The target is the HTH merR-type domain-containing protein from Salipiger pallidus.

Target sequence: MIAPATPTERYQTISKVAEQLQYPPHILRFWESKFPFLTPVQRAGGRRYYRREDIALLQVVAYLLHEKGPTLKAVQSRYKDLGKRNFLR

Starting minibinder: SSEEREEAYRAAIDHIKFMAKRRLANGDVTPEEVLTNVRAELREVKEEYGSIEELDDVVAEIFA

All structures and binding outcomes here are computed predictions, not measurements.

If we make F18E in the binder's first helix, binding is predicted to be severely compromised. Phe18 lies against Tyr23, Pro24 and Ile27 of the target, whereas glutamate reaches only Tyr23. Nearby contacts shift too, and the binder's Arg22 loses its hydrogen bond to that tyrosine. The likely trouble is that a carboxylate is a poor substitute for an aromatic ring on a largely nonpolar patch. The starting design remains the incumbent.

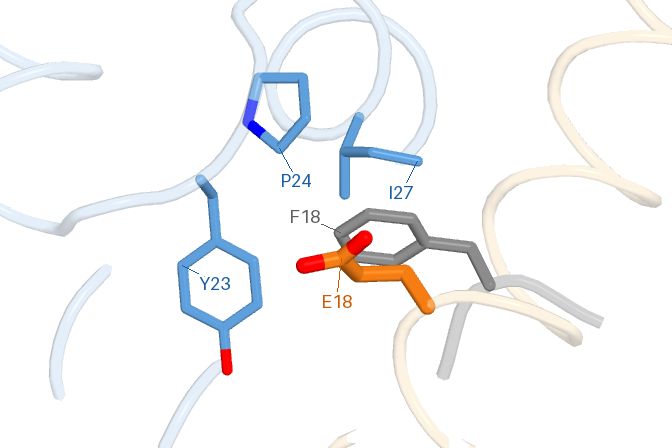
F18E beside target Tyr23, Pro24 and Ile27, with the old side chain in gray, the new one in orange and target residues in blue. Throughout, dashed lines are the polar contacts of just the one model drawn; a bond that most other predictions lack is treated as absent in the text.

As for E41Q, in the second helix, the binder is predicted to end up binding better. Glu41 touches the target's Thr71 and hydrogen-bonds to the backbone of its Leu72. Glutamine, similar in size but neutral, keeps only the Thr71 contact, so the contacts do not explain the gain. This candidate becomes the incumbent.

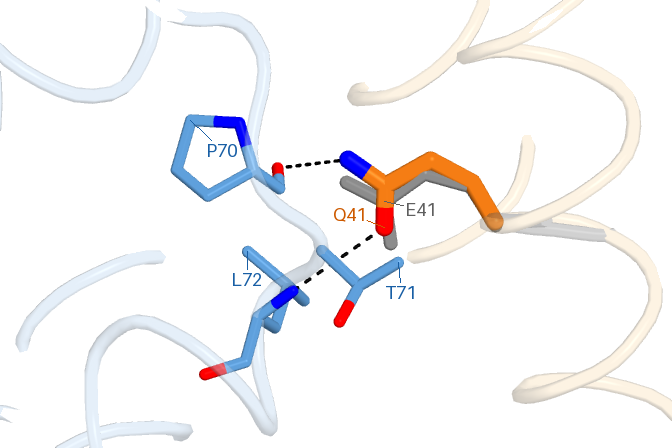
E41Q with target Pro70, Thr71 and Leu72.

Introducing V29K into the loop after the first helix lowers the predicted affinity. Val29 has no persistent partner on the target, while lysine forms a salt bridge with target Glu67 and a hydrogen bond to its backbone. However, binder Arg22 and Gln41 slip away from target His66 and Thr71, respectively. Perhaps the new ion pair is worth too little to offset that, and we keep valine.

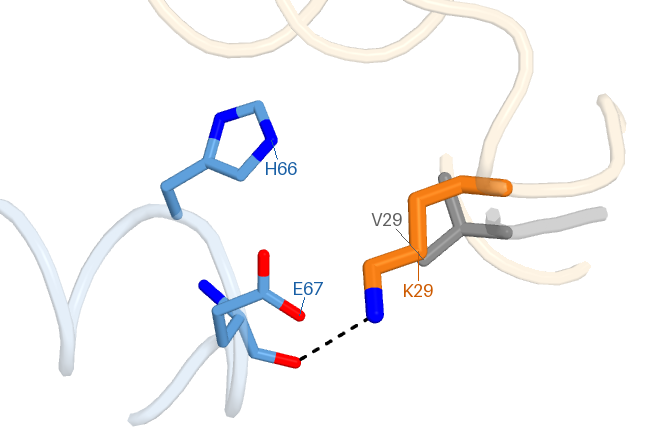
V29K with target His66 and Glu67.

With A11V, the binder is expected to hold the target less firmly. Both alanine and valine at this first-helix position rest against the target's Phe30, so the extra bulk finds no new partner. Valine's branched side chain may fit less comfortably, and it is generally less suited to a helix. Alanine stays.

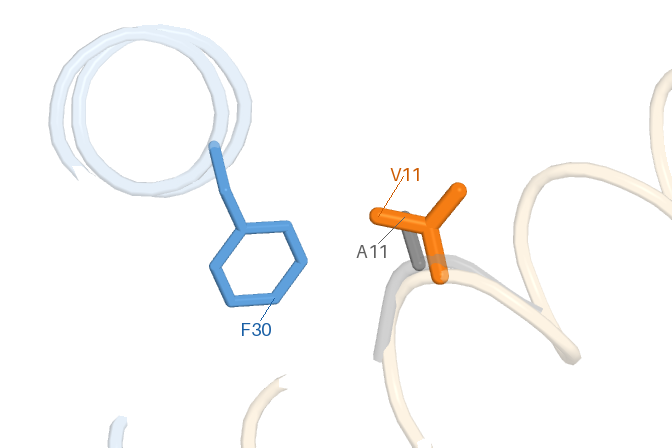
A11V next to target Phe30.

Carrying R23A and E44K, the modelled complex appears far less stable than the incumbent. In the incumbent, binder Arg23 leans on target His66 and hydrogen-bonds to its backbone, while binder Glu44 hydrogen-bonds to target Thr71 and the backbone of Lys73. The candidate cannot be placed reliably on the target, so its contacts are unknown. Truncating the arginine or reversing a charge beside a target lysine could each do harm, and both replacements are dropped.

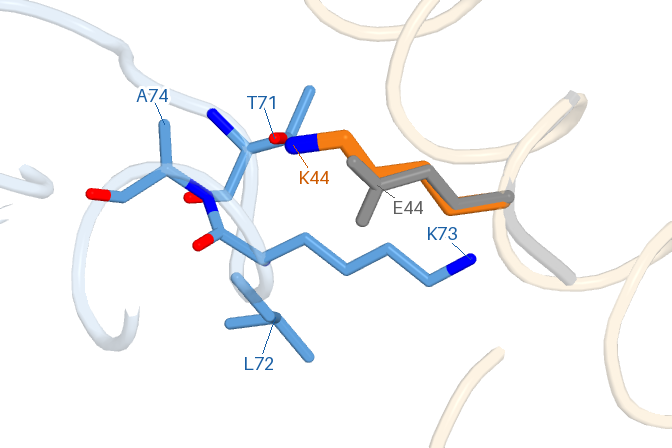
E44K laid onto the earlier design's pose, with target Thr71, Leu72, Lys73 and Ala74.

If we combine A11L with R23N, predicted binding suffers badly. The binder's Leu11 still meets target Phe30, and its Asn23 hydrogen-bonds to target His66 and the Leu65 backbone, in place of arginine's bond to the His66 backbone. Farther off, binder Glu44 trades its hydrogen bond to target Thr71 for one to the Leu72 backbone. Crowding at position 11 would fit the valine result, but the blame cannot be divided, and the incumbent stands.

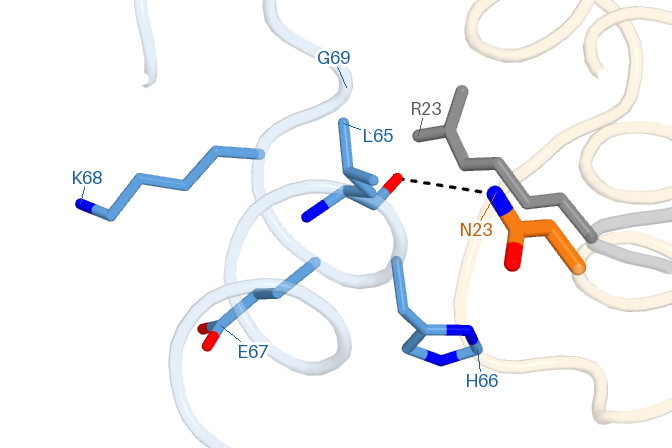
R23N with target Leu65, His66, Glu67, Lys68 and Gly69.

As for A64G, the binder is computed to bind about as well as before. This is its last residue, and neither alanine nor glycine makes lasting contact with the target, which presumably accounts for the indifference. The replacement is not kept.

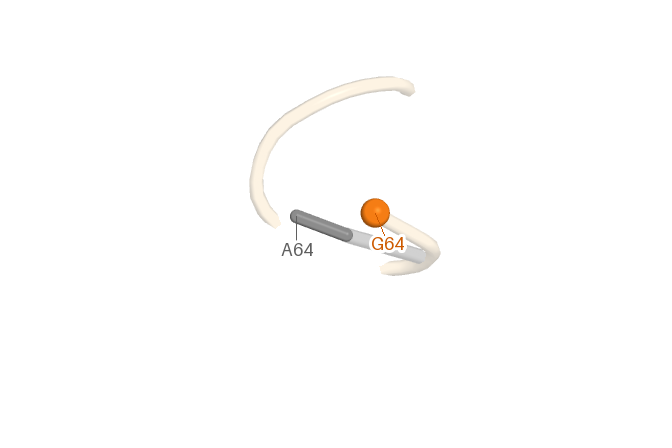
A64G, with no target residue near enough to be drawn.

Introducing N26S and N37M together decreases the modelled affinity. Binder position 26 only grazes target His66, whether asparagine or serine. On the second helix, Asn37 hydrogen-bonds to the backbone of target Gly69; methionine stays against that glycine but gives up the bond. A nonpolar side chain may suit this stretch of loop backbone poorly, although contacts shift elsewhere as well. Neither replacement is adopted from this candidate.

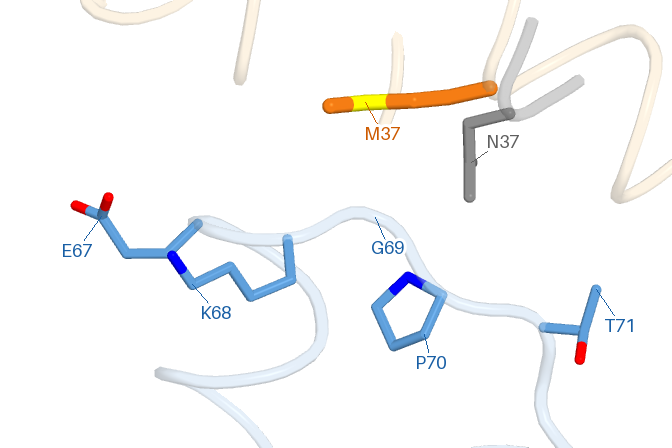
N37M with target Glu67, Lys68, Gly69, Pro70 and Thr71.

With E44R and E61P, the binder is predicted to hold the target much less firmly, and no trustworthy bound arrangement emerges. Arginine would put a positive charge where binder Glu44 meets target Thr71 and Lys73. The binder's Glu61 has no regular contact with the target, but it sits in the third helix, which proline could disrupt. Either might be responsible, and the incumbent is unchanged.

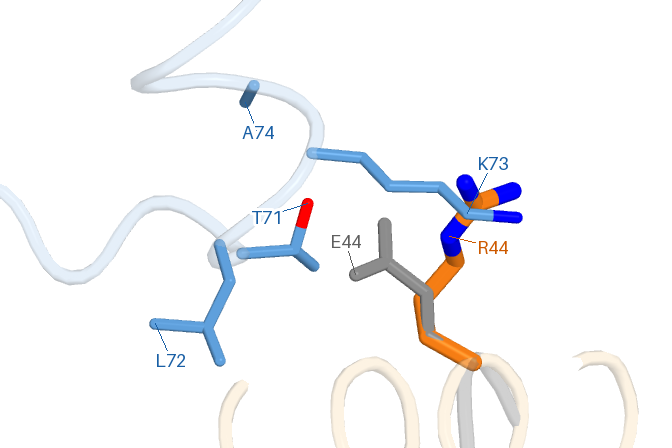
E44R superimposed on the earlier design's pose, with target Thr71, Leu72, Lys73 and Ala74.

Carrying H15Q and Q41E, the complex appears much less stable in the prediction. The binder's His15 nestles among target Ile27, Phe30 and Trp31 and hydrogen-bonds to the tryptophan. Glutamine loses that bond and the Ile27 contact, while binder residue 41 touches target Thr71 either way. Q41E undoes the earlier gain, but the size of the drop suggests that the histidine's flat, hydrogen-bonding ring matters too. We keep His15 and Gln41.

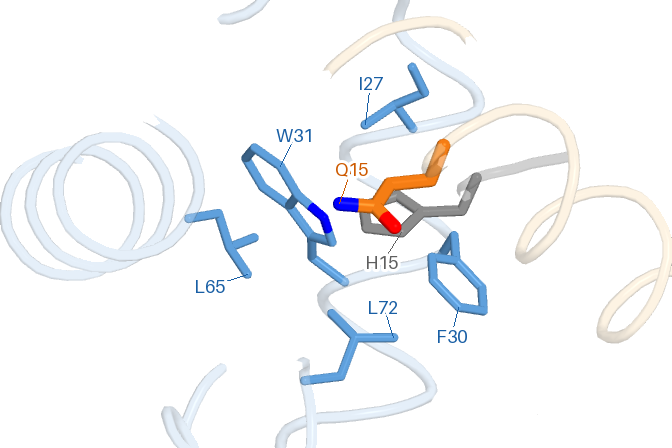
H15Q among target Ile27, Phe30, Trp31, Leu65 and Leu72.

If A40R and E44L are made together, binding is expected to weaken sharply. The binder's Arg40 settles against target Thr71, which alanine only brushed. Its Leu44 also touches Thr71, but has none of glutamate's hydrogen bonds and no contact with target Lys73, and binder Glu47 loses its salt bridge to that lysine. I suspect the lost polar contacts, though this pair cannot establish that. The candidate is set aside.

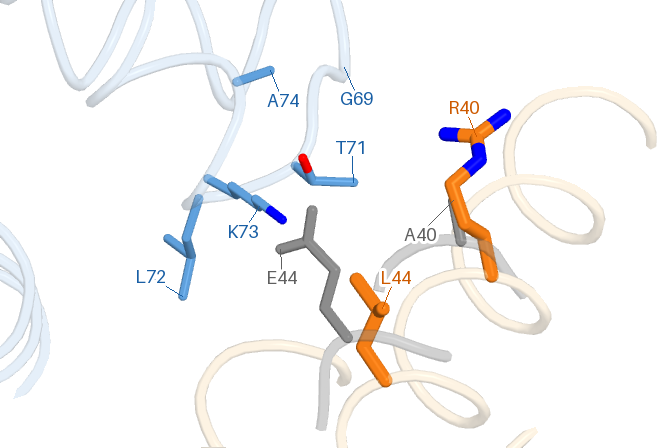
E44L and A40R with target Gly69, Thr71, Leu72, Lys73 and Ala74.

As for N26S with N37D, the binder ends up with better predicted binding, and this becomes the incumbent. Its Ser26 remains at the fringe of target His66, and its Asp37 lies against target Gly69 without asparagine's backbone hydrogen bond. New hydrogen bonds appear elsewhere: binder Asp28 to target His66, binder Gln41 to the target's Gly69 backbone, and binder Glu44 to the target's Leu72 backbone. These may outweigh the losses, which include the salt bridge from binder Glu47 to target Lys73. The earlier methionine candidate also had Ser26, so aspartate is favored over methionine at 37, but serine's own contribution is unknown.

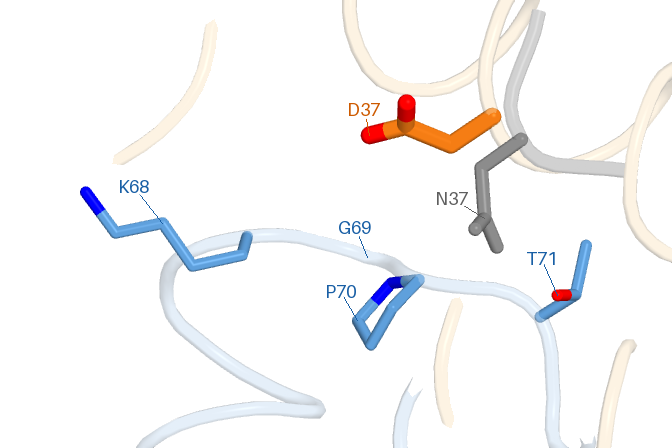
N37D with target Lys68, Gly69, Pro70 and Thr71.

Introducing D37M and Q41E into this new incumbent reduces its computed affinity. Methionine only skims target Glu67, Lys68 and Gly69, and glutamate loses the hydrogen bonds that binder Gln41 makes to the backbone of target Gly69 and Pro70. An amide can donate to backbone carbonyls and a carboxylate cannot, which may contribute, though the looser contact at 37 could matter as much. Both replacements are discarded.

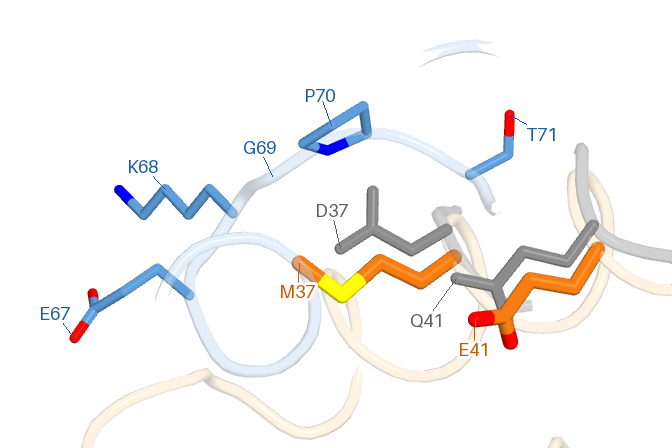
D37M and Q41E along the target stretch from Glu67 to Thr71.

With R22E and D37N, the modelled binder holds the target far less firmly. Its Arg22 lies along target Tyr23, hydrogen-bonding to it and to the backbone of target Gln22. Glutamate bonds to target Tyr23 and His66, but gives up the backbone bond and the packing against the tyrosine. Binder Asn37 recovers its bond to the target's Gly69 backbone as binder Gln41 loses its own. Arginine's reach plausibly matters, but its effect is not isolated, and the incumbent stays.

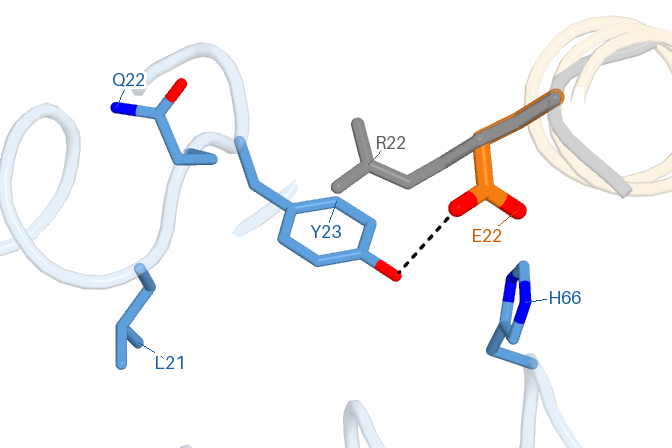
R22E with target Leu21, Gln22, Tyr23 and His66.

Carrying A40K, the predicted complex appears about as stable as the incumbent. Lysine, like alanine, makes only glancing contact with target Thr71. There seems to be room for a long, charged side chain here but little for it to do, so alanine is retained.

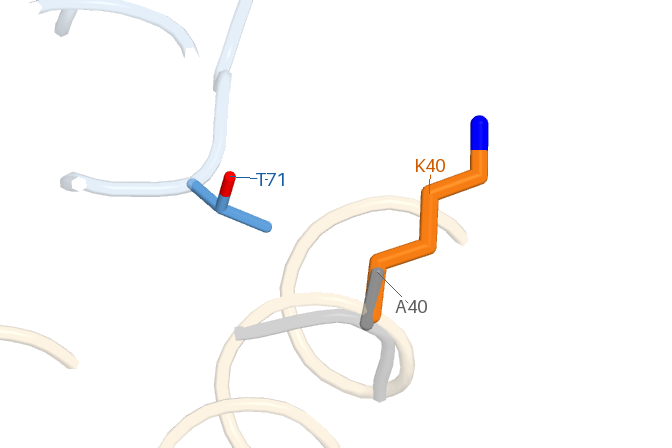
A40K near target Thr71.

If we make E44Y and E48W, binding is predicted to be heavily compromised. The binder's Tyr44 still touches target Thr71 and Lys73, but the hydrogen bonds to Thr71 and to the Leu72 and Lys73 backbone are gone. Binder Glu48 forms a salt bridge with target Lys34, whereas tryptophan finds no steady partner. Aromatic bulk appears a poor exchange for acids along this lysine-bearing edge, and the pair is not carried forward.

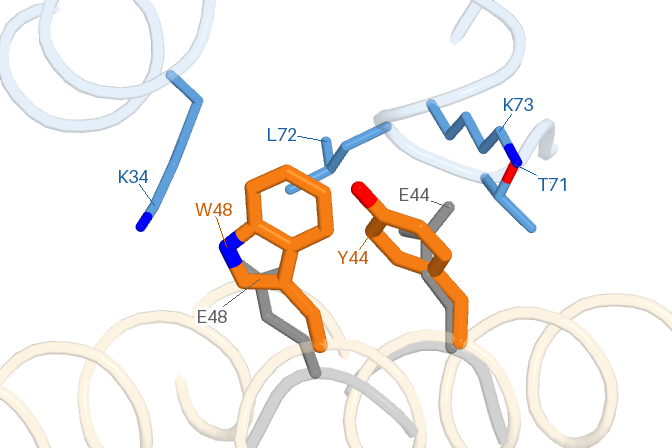
E44Y and E48W with target Lys34, Thr71, Leu72 and Lys73.

As for A11S with D37E, the binder is expected to bind worse. Its Ser11 still meets target Phe30, its Glu37 still meets target Gly69, and its Glu47 even regains the salt bridge to target Lys73. The contacts offer no clear explanation, though a hydroxyl against a phenyl ring or a longer acid beside the loop could carry a cost. We stay with the incumbent.

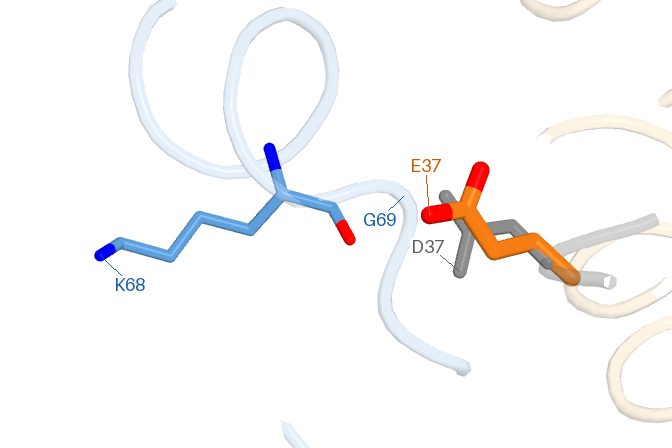
D37E with target Lys68 and Gly69.

Introducing Q41D leaves the predicted affinity essentially unchanged. Aspartate hardly reaches target Pro70 and Thr71, and it loses glutamine's hydrogen bonds to the target's Gly69 and Pro70 backbone. Those bonds therefore seem dispensable, and negative charge alone is unlikely to explain why glutamate fares worse at this position. Gln41 is kept.

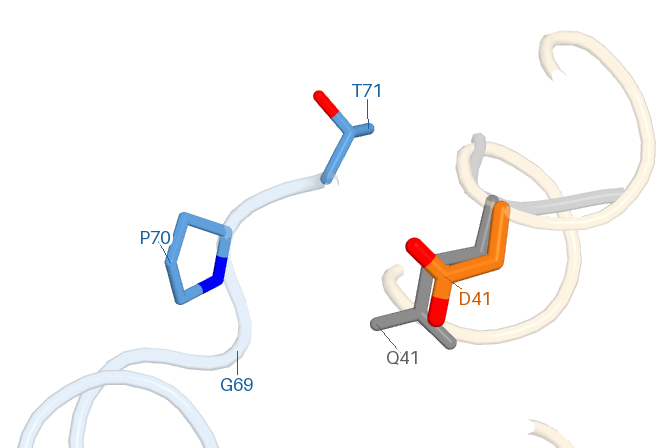
Q41D with target Gly69, Pro70 and Thr71.

With E44F, the binder is computed to hold the target less firmly. Phenylalanine rests against target Lys73 alone, without glutamate's hydrogen bonds to target Thr71 and the Leu72 and Lys73 backbone. Here position 44 is changed by itself, so the loss can be assigned to it. Those target residues lie at the start of a helix, where exposed backbone NH groups would welcome a carboxylate, and that is probably why glutamate suits the site. The replacement is dropped.

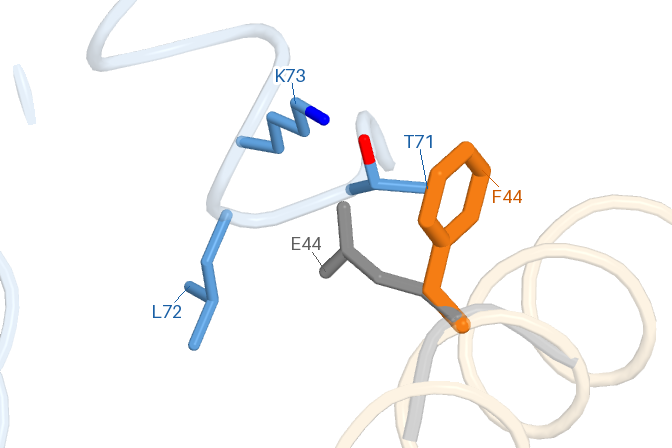
E44F with target Thr71, Leu72 and Lys73.

The best design overall carries N26S, N37D and E41Q. It is predicted to bind better than the starting design, and its interface is modelled with confidence.

Final sequence: SSEEREEAYRAAIDHIKFMAKRRLASGDVTPEEVLTDVRAQLREVKEEYGSIEELDDVVAEIFA

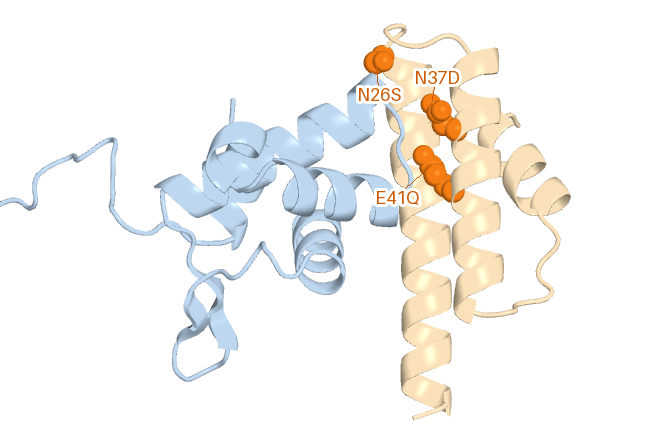
The whole final complex, with the target in pale blue, the binder in pale orange and the side chains that differ from the start as orange spheres.

The predictions favor a binder whose first helix covers the target's aromatic and aliphatic surface. That means an aromatic ring at 18 against target Tyr23, Pro24 and Ile27, and a small alanine at 11 against target Phe30, both supported by single replacements. Paired replacements argue, less directly, for keeping binder His15 at target Trp31, and long, hydrogen-bond-donating arginines at 22 and 23 beside target Tyr23 and His66. The binder's Ala12 and Met19 also sit in the interface but are untested.

Along the second helix, the predictions favor polar side chains. The clearest case is glutamate at 44, facing target Thr71, Leu72 and Lys73, since every candidate that replaces it fares worse. Aspartate at 37, in company with Ser26, does best beside target Gly69. Glutamine is preferred to glutamate at 41, with aspartate about as good as glutamine, and an acid at 48 is probably useful opposite target Lys34.

The things to avoid are an acid at 18, extra bulk at 11, and aromatic, aliphatic or basic side chains at 44, along with lysine at 29 and probably methionine at 37. Lysine at 40 and glycine at 64 are tolerated but bring no predicted gain.